# Antibody variants against a Rieske domain-containing protein

A lone tryptophan sits between a proline and a histidine in a loop of the target, a Rieske domain-containing protein from Actinomycetes. The site around it mixes nonpolar side chains with glutamates and arginines.

Target sequence: MLVLSFAVSGAGNCVTVEDMPYVYARSRLGSFVLPARCPHRGGPLHLATVEPDRARLVCPWHERASSVRRALSSGVPVVRNGNRATAVFPHEAGTPHHLTHRPLSADLAGKTLEDRS

Starting antibody Fv: VH: EVQLVQSGAEVKKPGASVKVSCKASGYTFTSFVIHWVRQAPGQGLEWIGGIHPLESLTKYRQKFQGRVTMTADTSTSTVYMELSSLRSEDTAVYYCARKGRNVDTGHSIHALAVWGQGTLVTVSS VL: DVQVTQSPSSLSASVGDRVTITCRSSQSLVDDDGYLYLSWYLHKPGKAPQLLIYEASTRASGVPDRFSGSGSGTDFTLTISSLQPEDFATYYCMQSFGEPITFGQGTKVEIK

Every structure and binding effect described here comes from computation, not measurement. H: and L: mark the antibody's heavy and light chains, each numbered sequentially, and target residues have no prefix. Each round is compared with the baseline, the best design so far.

1. What follows from H:S31N in CDR-H1 with H:H107N and H:S108L in CDR-H3? The design ranks far better and becomes the baseline. H:N31 meets A106, where serine had no steady partner. H:L108 keeps the backbone hydrogen bond to E51 and adds packing against strand residues E51 and V58. H:N107 gives up histidine's bonds to D53 and R54 but still touches E51, while H:R101 and H:H110 gain hydrogen bonds. CDR-H3 may sit more snugly, though no single change can be credited.

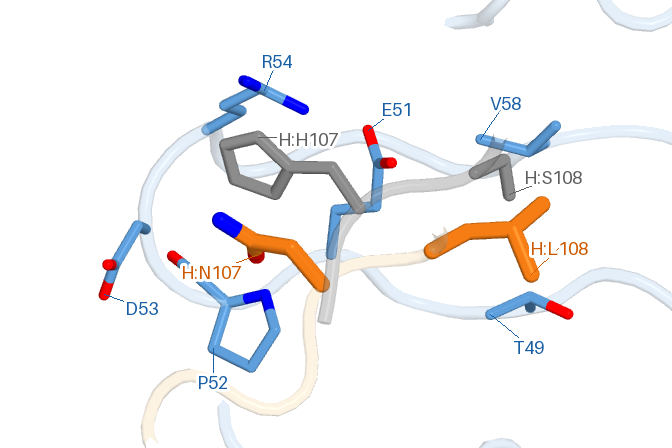
H:H107N and H:S108L near E51, D53, R54 and V58, with old side chains gray, new ones orange and target residues blue. The close-ups each come from a single predicted structure, whose polar contacts are dashed; some don't hold up in repeat predictions, and the text doesn't count them.

2. How do H:K59F in CDR-H2 and H:H110Y in CDR-H3 fare? They are computed to be highly unfavorable. In the baseline, H:K59 lies against W61, and H:H110 hydrogen-bonds to E51 while touching V58. The variant cannot be placed reliably, so crowding by the new rings is only a guess.

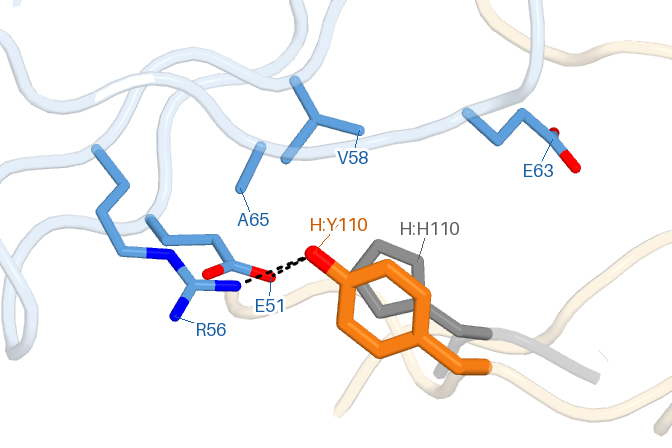
H:H110Y with E51, V58 and E63.

3. What if H:E55D in CDR-H2 accompanies L:D31L in CDR-L1? A much weaker binder is expected. H:D55 still touches P103 but loses the hydrogen bond to H46, plausibly because aspartate is shorter. L:L31 rests against R64 and cannot form aspartate's salt bridge to R56. Either loss could matter, as could CDR-H3's lost contacts with V50, E51 and V58.

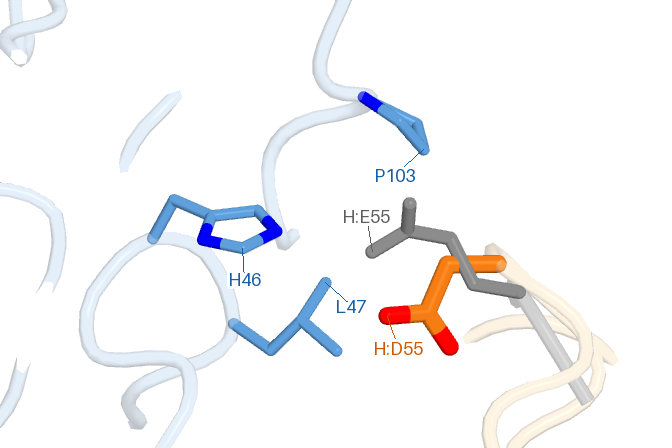
H:E55D with H46, L47 and P103.

4. Where does a design with H:R101S in CDR-H3, L:Y35K in CDR-L1 and L:S96D in CDR-L3 rank? It ranks far worse, with no dependable structure. H:R101 had bonded to the V50 backbone and paired with D107, which serine probably cannot reach. Lysine replaces a ring lying against R54 and R56, and aspartate is introduced near E63, so like charges may also repel.

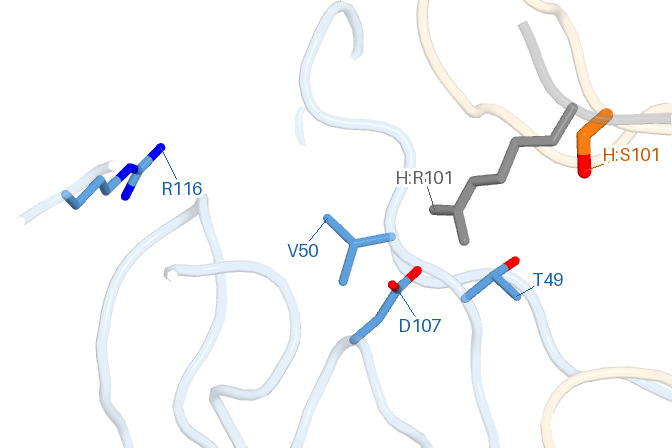
H:R101S with V50, D107 and R116.

5. What comes of the smaller side chains in H:N31S and H:N107G? The pair is computed to be very unfavorable. The asparagines had touched A106 and E51, respectively. Glycine may also loosen CDR-H3, but the modelled complex is too uncertain to show a cause.

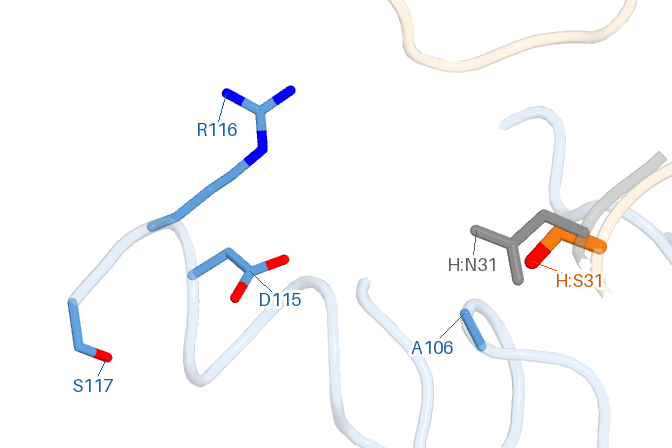
H:N31S with A106, D115 and R116.

6. How does the design respond to H:N107Y with H:L108S? It ranks much worse. Both original residues touched E51, and leucine also covered V58. No trustworthy arrangement emerges, but serine offers less nonpolar surface, and tyrosine may be too bulky here.

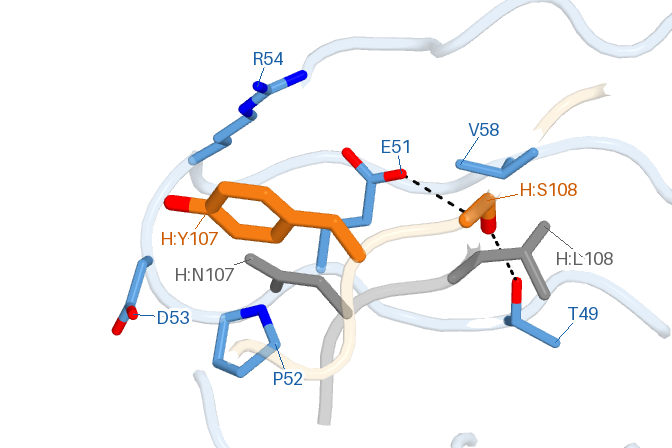
H:N107Y and H:L108S with E51, D53 and V58.

7. What is the effect of H:F32L in CDR-H1 and H:G50A in CDR-H2? The ranking is essentially unchanged, and the baseline stays. H:L32 reaches T49, where phenylalanine had no stable contact, while H:A50 loses glycine's faint touch on W61. H:L57 picks up contact with that tryptophan. These shifts may be minor or may cancel.

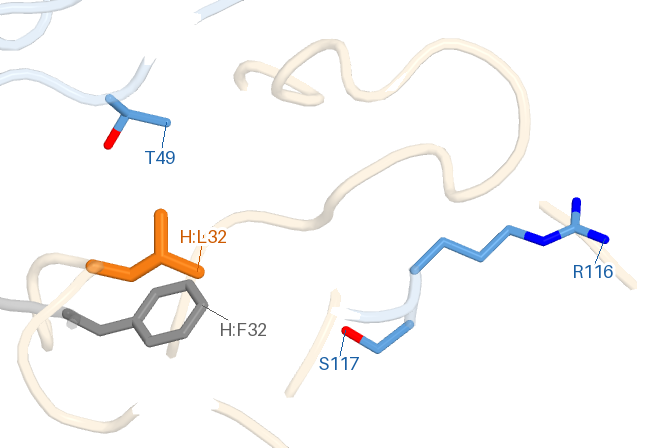
H:F32L with T49, R116 and S117.

8. What happens when L:Y35G and L:Y37H replace tyrosines in CDR-L1? A stronger binder is expected, and both changes enter the baseline. L:H37 hydrogen-bonds to the loop residue E63, which tyrosine held by its backbone, and L:S96 and H:H110 gain contact there too. Glycine gives up the ring's packing against R54 and R56, although L:D31 now pairs with R54. Closer engagement of E63 may outweigh the lost packing.

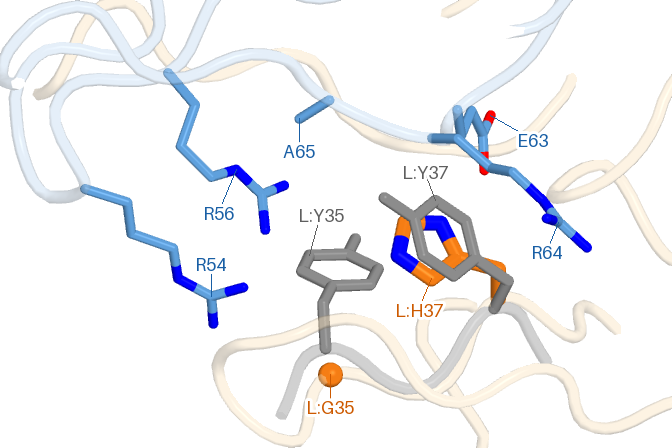
L:Y35G and L:Y37H with R54, R56 and E63.

9. How does L:H37Y combined with L:S96L compare? It ranks worse. Tyrosine returns to the E63 backbone, and leucine only grazes E63, where serine made hydrogen bonds. H:H110 also lets go of this glutamate. A thinner network around E63 is a plausible cause, despite added packing by H:L108.

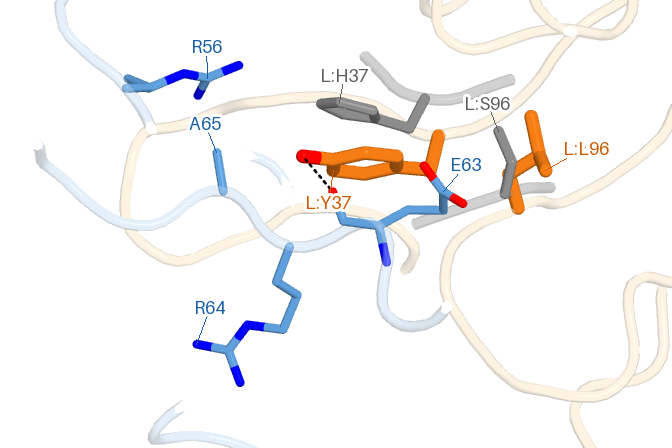
L:H37Y and L:S96L with R56, E63 and R64.

10. What about the nonpolar swaps H:V33I in CDR-H1 and L:F97L in CDR-L3? They are computed to be strongly unfavorable. H:V33 had nestled against P60 and W61, and L:F97 against E63 and R64. Shape may matter closely at one or both spots, but the variant's placement is too doubtful to tell.

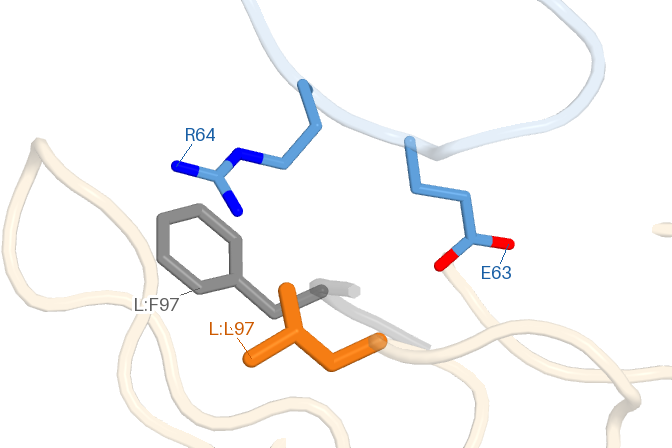
L:F97L with E63 and R64.

11. What does L:G35Y do alongside L:S96L? The design ranks better and is carried forward as the baseline. L:Y35 lies along R54 and R56 and hydrogen-bonds to R54, which glycine hardly reached. L:L96 sits against E63, though both it and L:H37 now lack hydrogen bonds there. Aromatic rings suit arginine's flat charged group, so tyrosine may drive the gain, but neither change is tested alone.

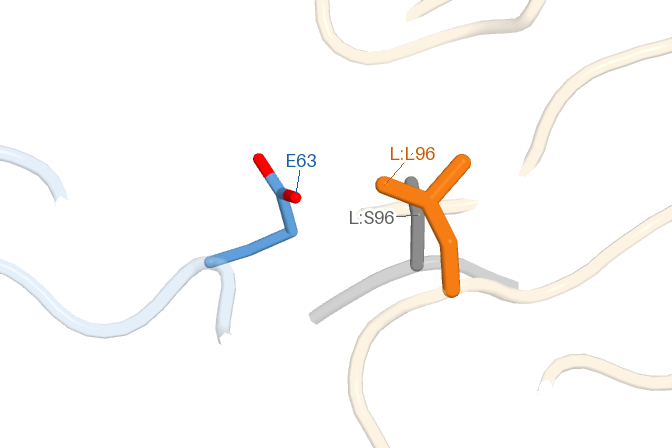
L:S96L with E63.

12. How do H:L57M in CDR-H2 and L:L96K and L:E99T in CDR-L3 add up? The result is expected to be a weaker binder. Methionine keeps P44 and adds L47, and lysine forms a salt bridge with E63. However, the short, neutral threonine loses glutamate's salt bridge to R41 and hydrogen bond to H62. That loss may exceed the gains.

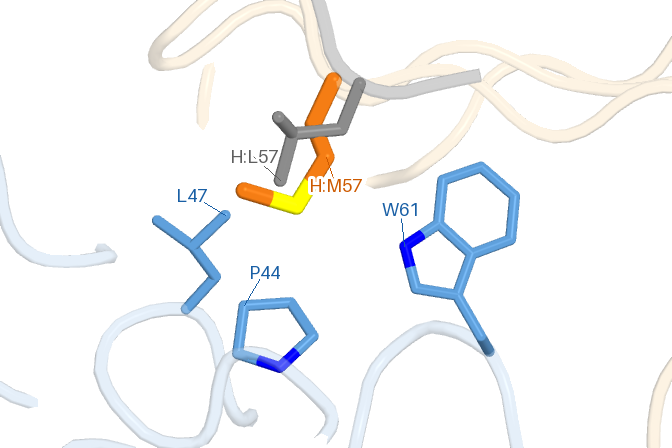
H:L57M with P44, L47 and W61.

13. Where do H:L54H in CDR-H2 and L:F97W leave the design? It ranks worse. Histidine retains L47 and P103 but trades packing against L104 for a bond to its backbone. Tryptophan retains E63 and R64 and adds a backbone hydrogen bond to R64, while L:E99 loses H62. The nonpolar patch may prefer leucine, or the larger ring may disturb CDR-L3.

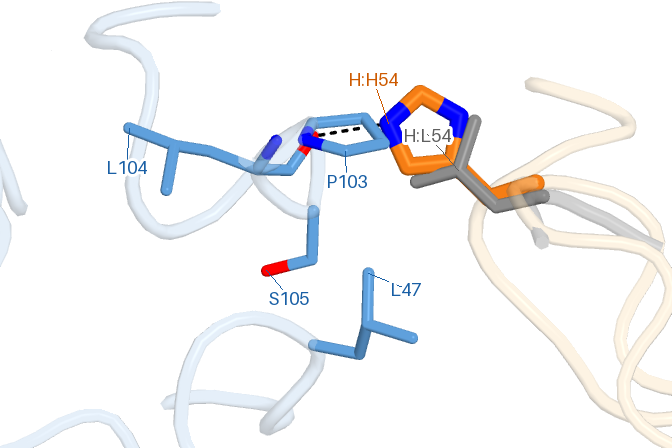
H:L54H with L47, P103 and L104.

14. What results from the aromatic changes H:K59W, H:H110Y and L:L96W? The set is computed to be unfavorable. H:W59 touches P60 as well as W61. H:Y110 keeps E51 and bonds to R56 but leaves E63, which L:W96 merely brushes. H:K99 also loses its salt bridge to E63, and H:V33 loses W61. The added bulk may dislodge this target loop.

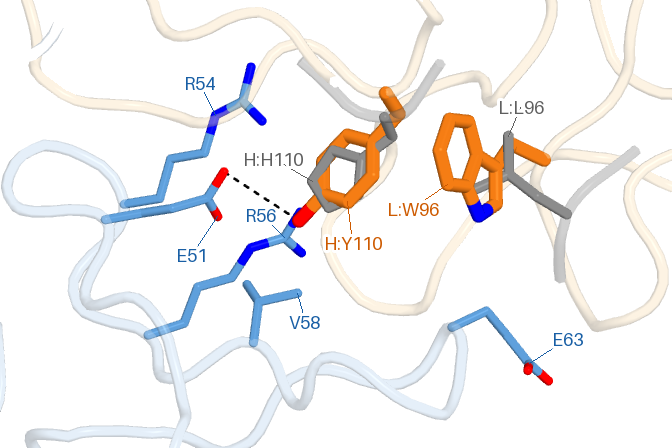
H:H110Y and L:L96W with E51, R56, V58 and E63.

15. How do H:N107Y, H:H110Y and L:F97Q perform together? A far weaker binder is expected. In the baseline, H:N107 bonds to the D53 backbone, H:H110 links E51 and E63, and L:F97 covers E63 and R64. Any of these contacts could be disrupted, but there is no reliable structure to say which.

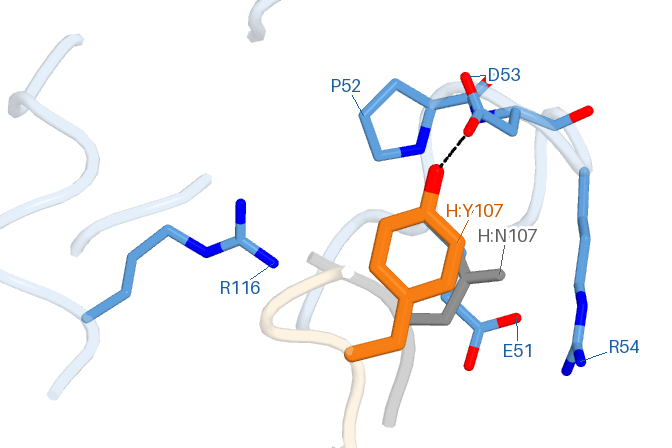
H:N107Y with E51, D53 and R54.

The best design overall comes from round 11. It differs from the start by H:S31N, H:H107N, H:S108L, L:Y37H and L:S96L, ranks far better, and has a confidently predicted interface.

Final sequence: VH: EVQLVQSGAEVKKPGASVKVSCKASGYTFTNFVIHWVRQAPGQGLEWIGGIHPLESLTKYRQKFQGRVTMTADTSTSTVYMELSSLRSEDTAVYYCARKGRNVDTGNLIHALAVWGQGTLVTVSS VL: DVQVTQSPSSLSASVGDRVTITCRSSQSLVDDDGYLHLSWYLHKPGKAPQLLIYEASTRASGVPDRFSGSGSGTDFTLTISSLQPEDFATYYCMQLFGEPITFGQGTKVEIK

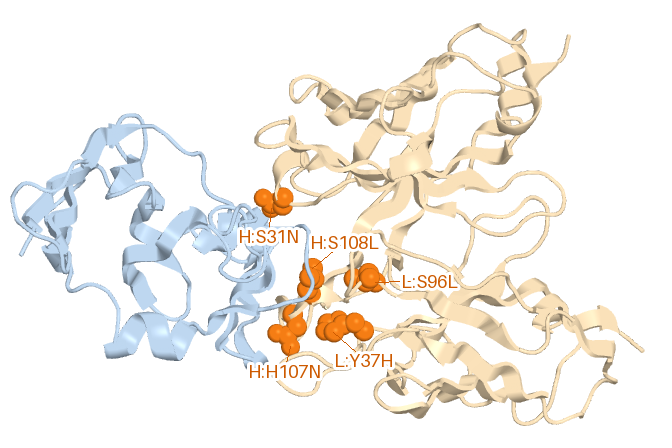
The whole final complex, with the target pale blue, the binder pale orange and side chains that differ from the start as orange spheres.

Because the changes came in groups, preferences at single positions are inferences. The predictions favor nonpolar packing by H:V33 against P60 and W61, H:L54 against L47, P103 and L104, and H:L108 against T49, E51 and V58. They favor asparagines at H:31 and H:107 for bonding to the target's backbone, and histidine at H:110 between E51 and E63. Around E63, the preferred set also includes H:K99, L:H37, L:L96 and the ring of L:F97.

The favored charges are complementary: H:R101 faces D107, L:D31 and L:D33 face R56, and L:E99 faces R41. The long H:E55 reaches H46, and the aromatic L:Y35 covers R54 and R56. The predictions disfavor combinations that put tyrosine at H:107 or H:110, place an aromatic ring at H:59, replace L:F97, or shorten or neutralize the charged partners.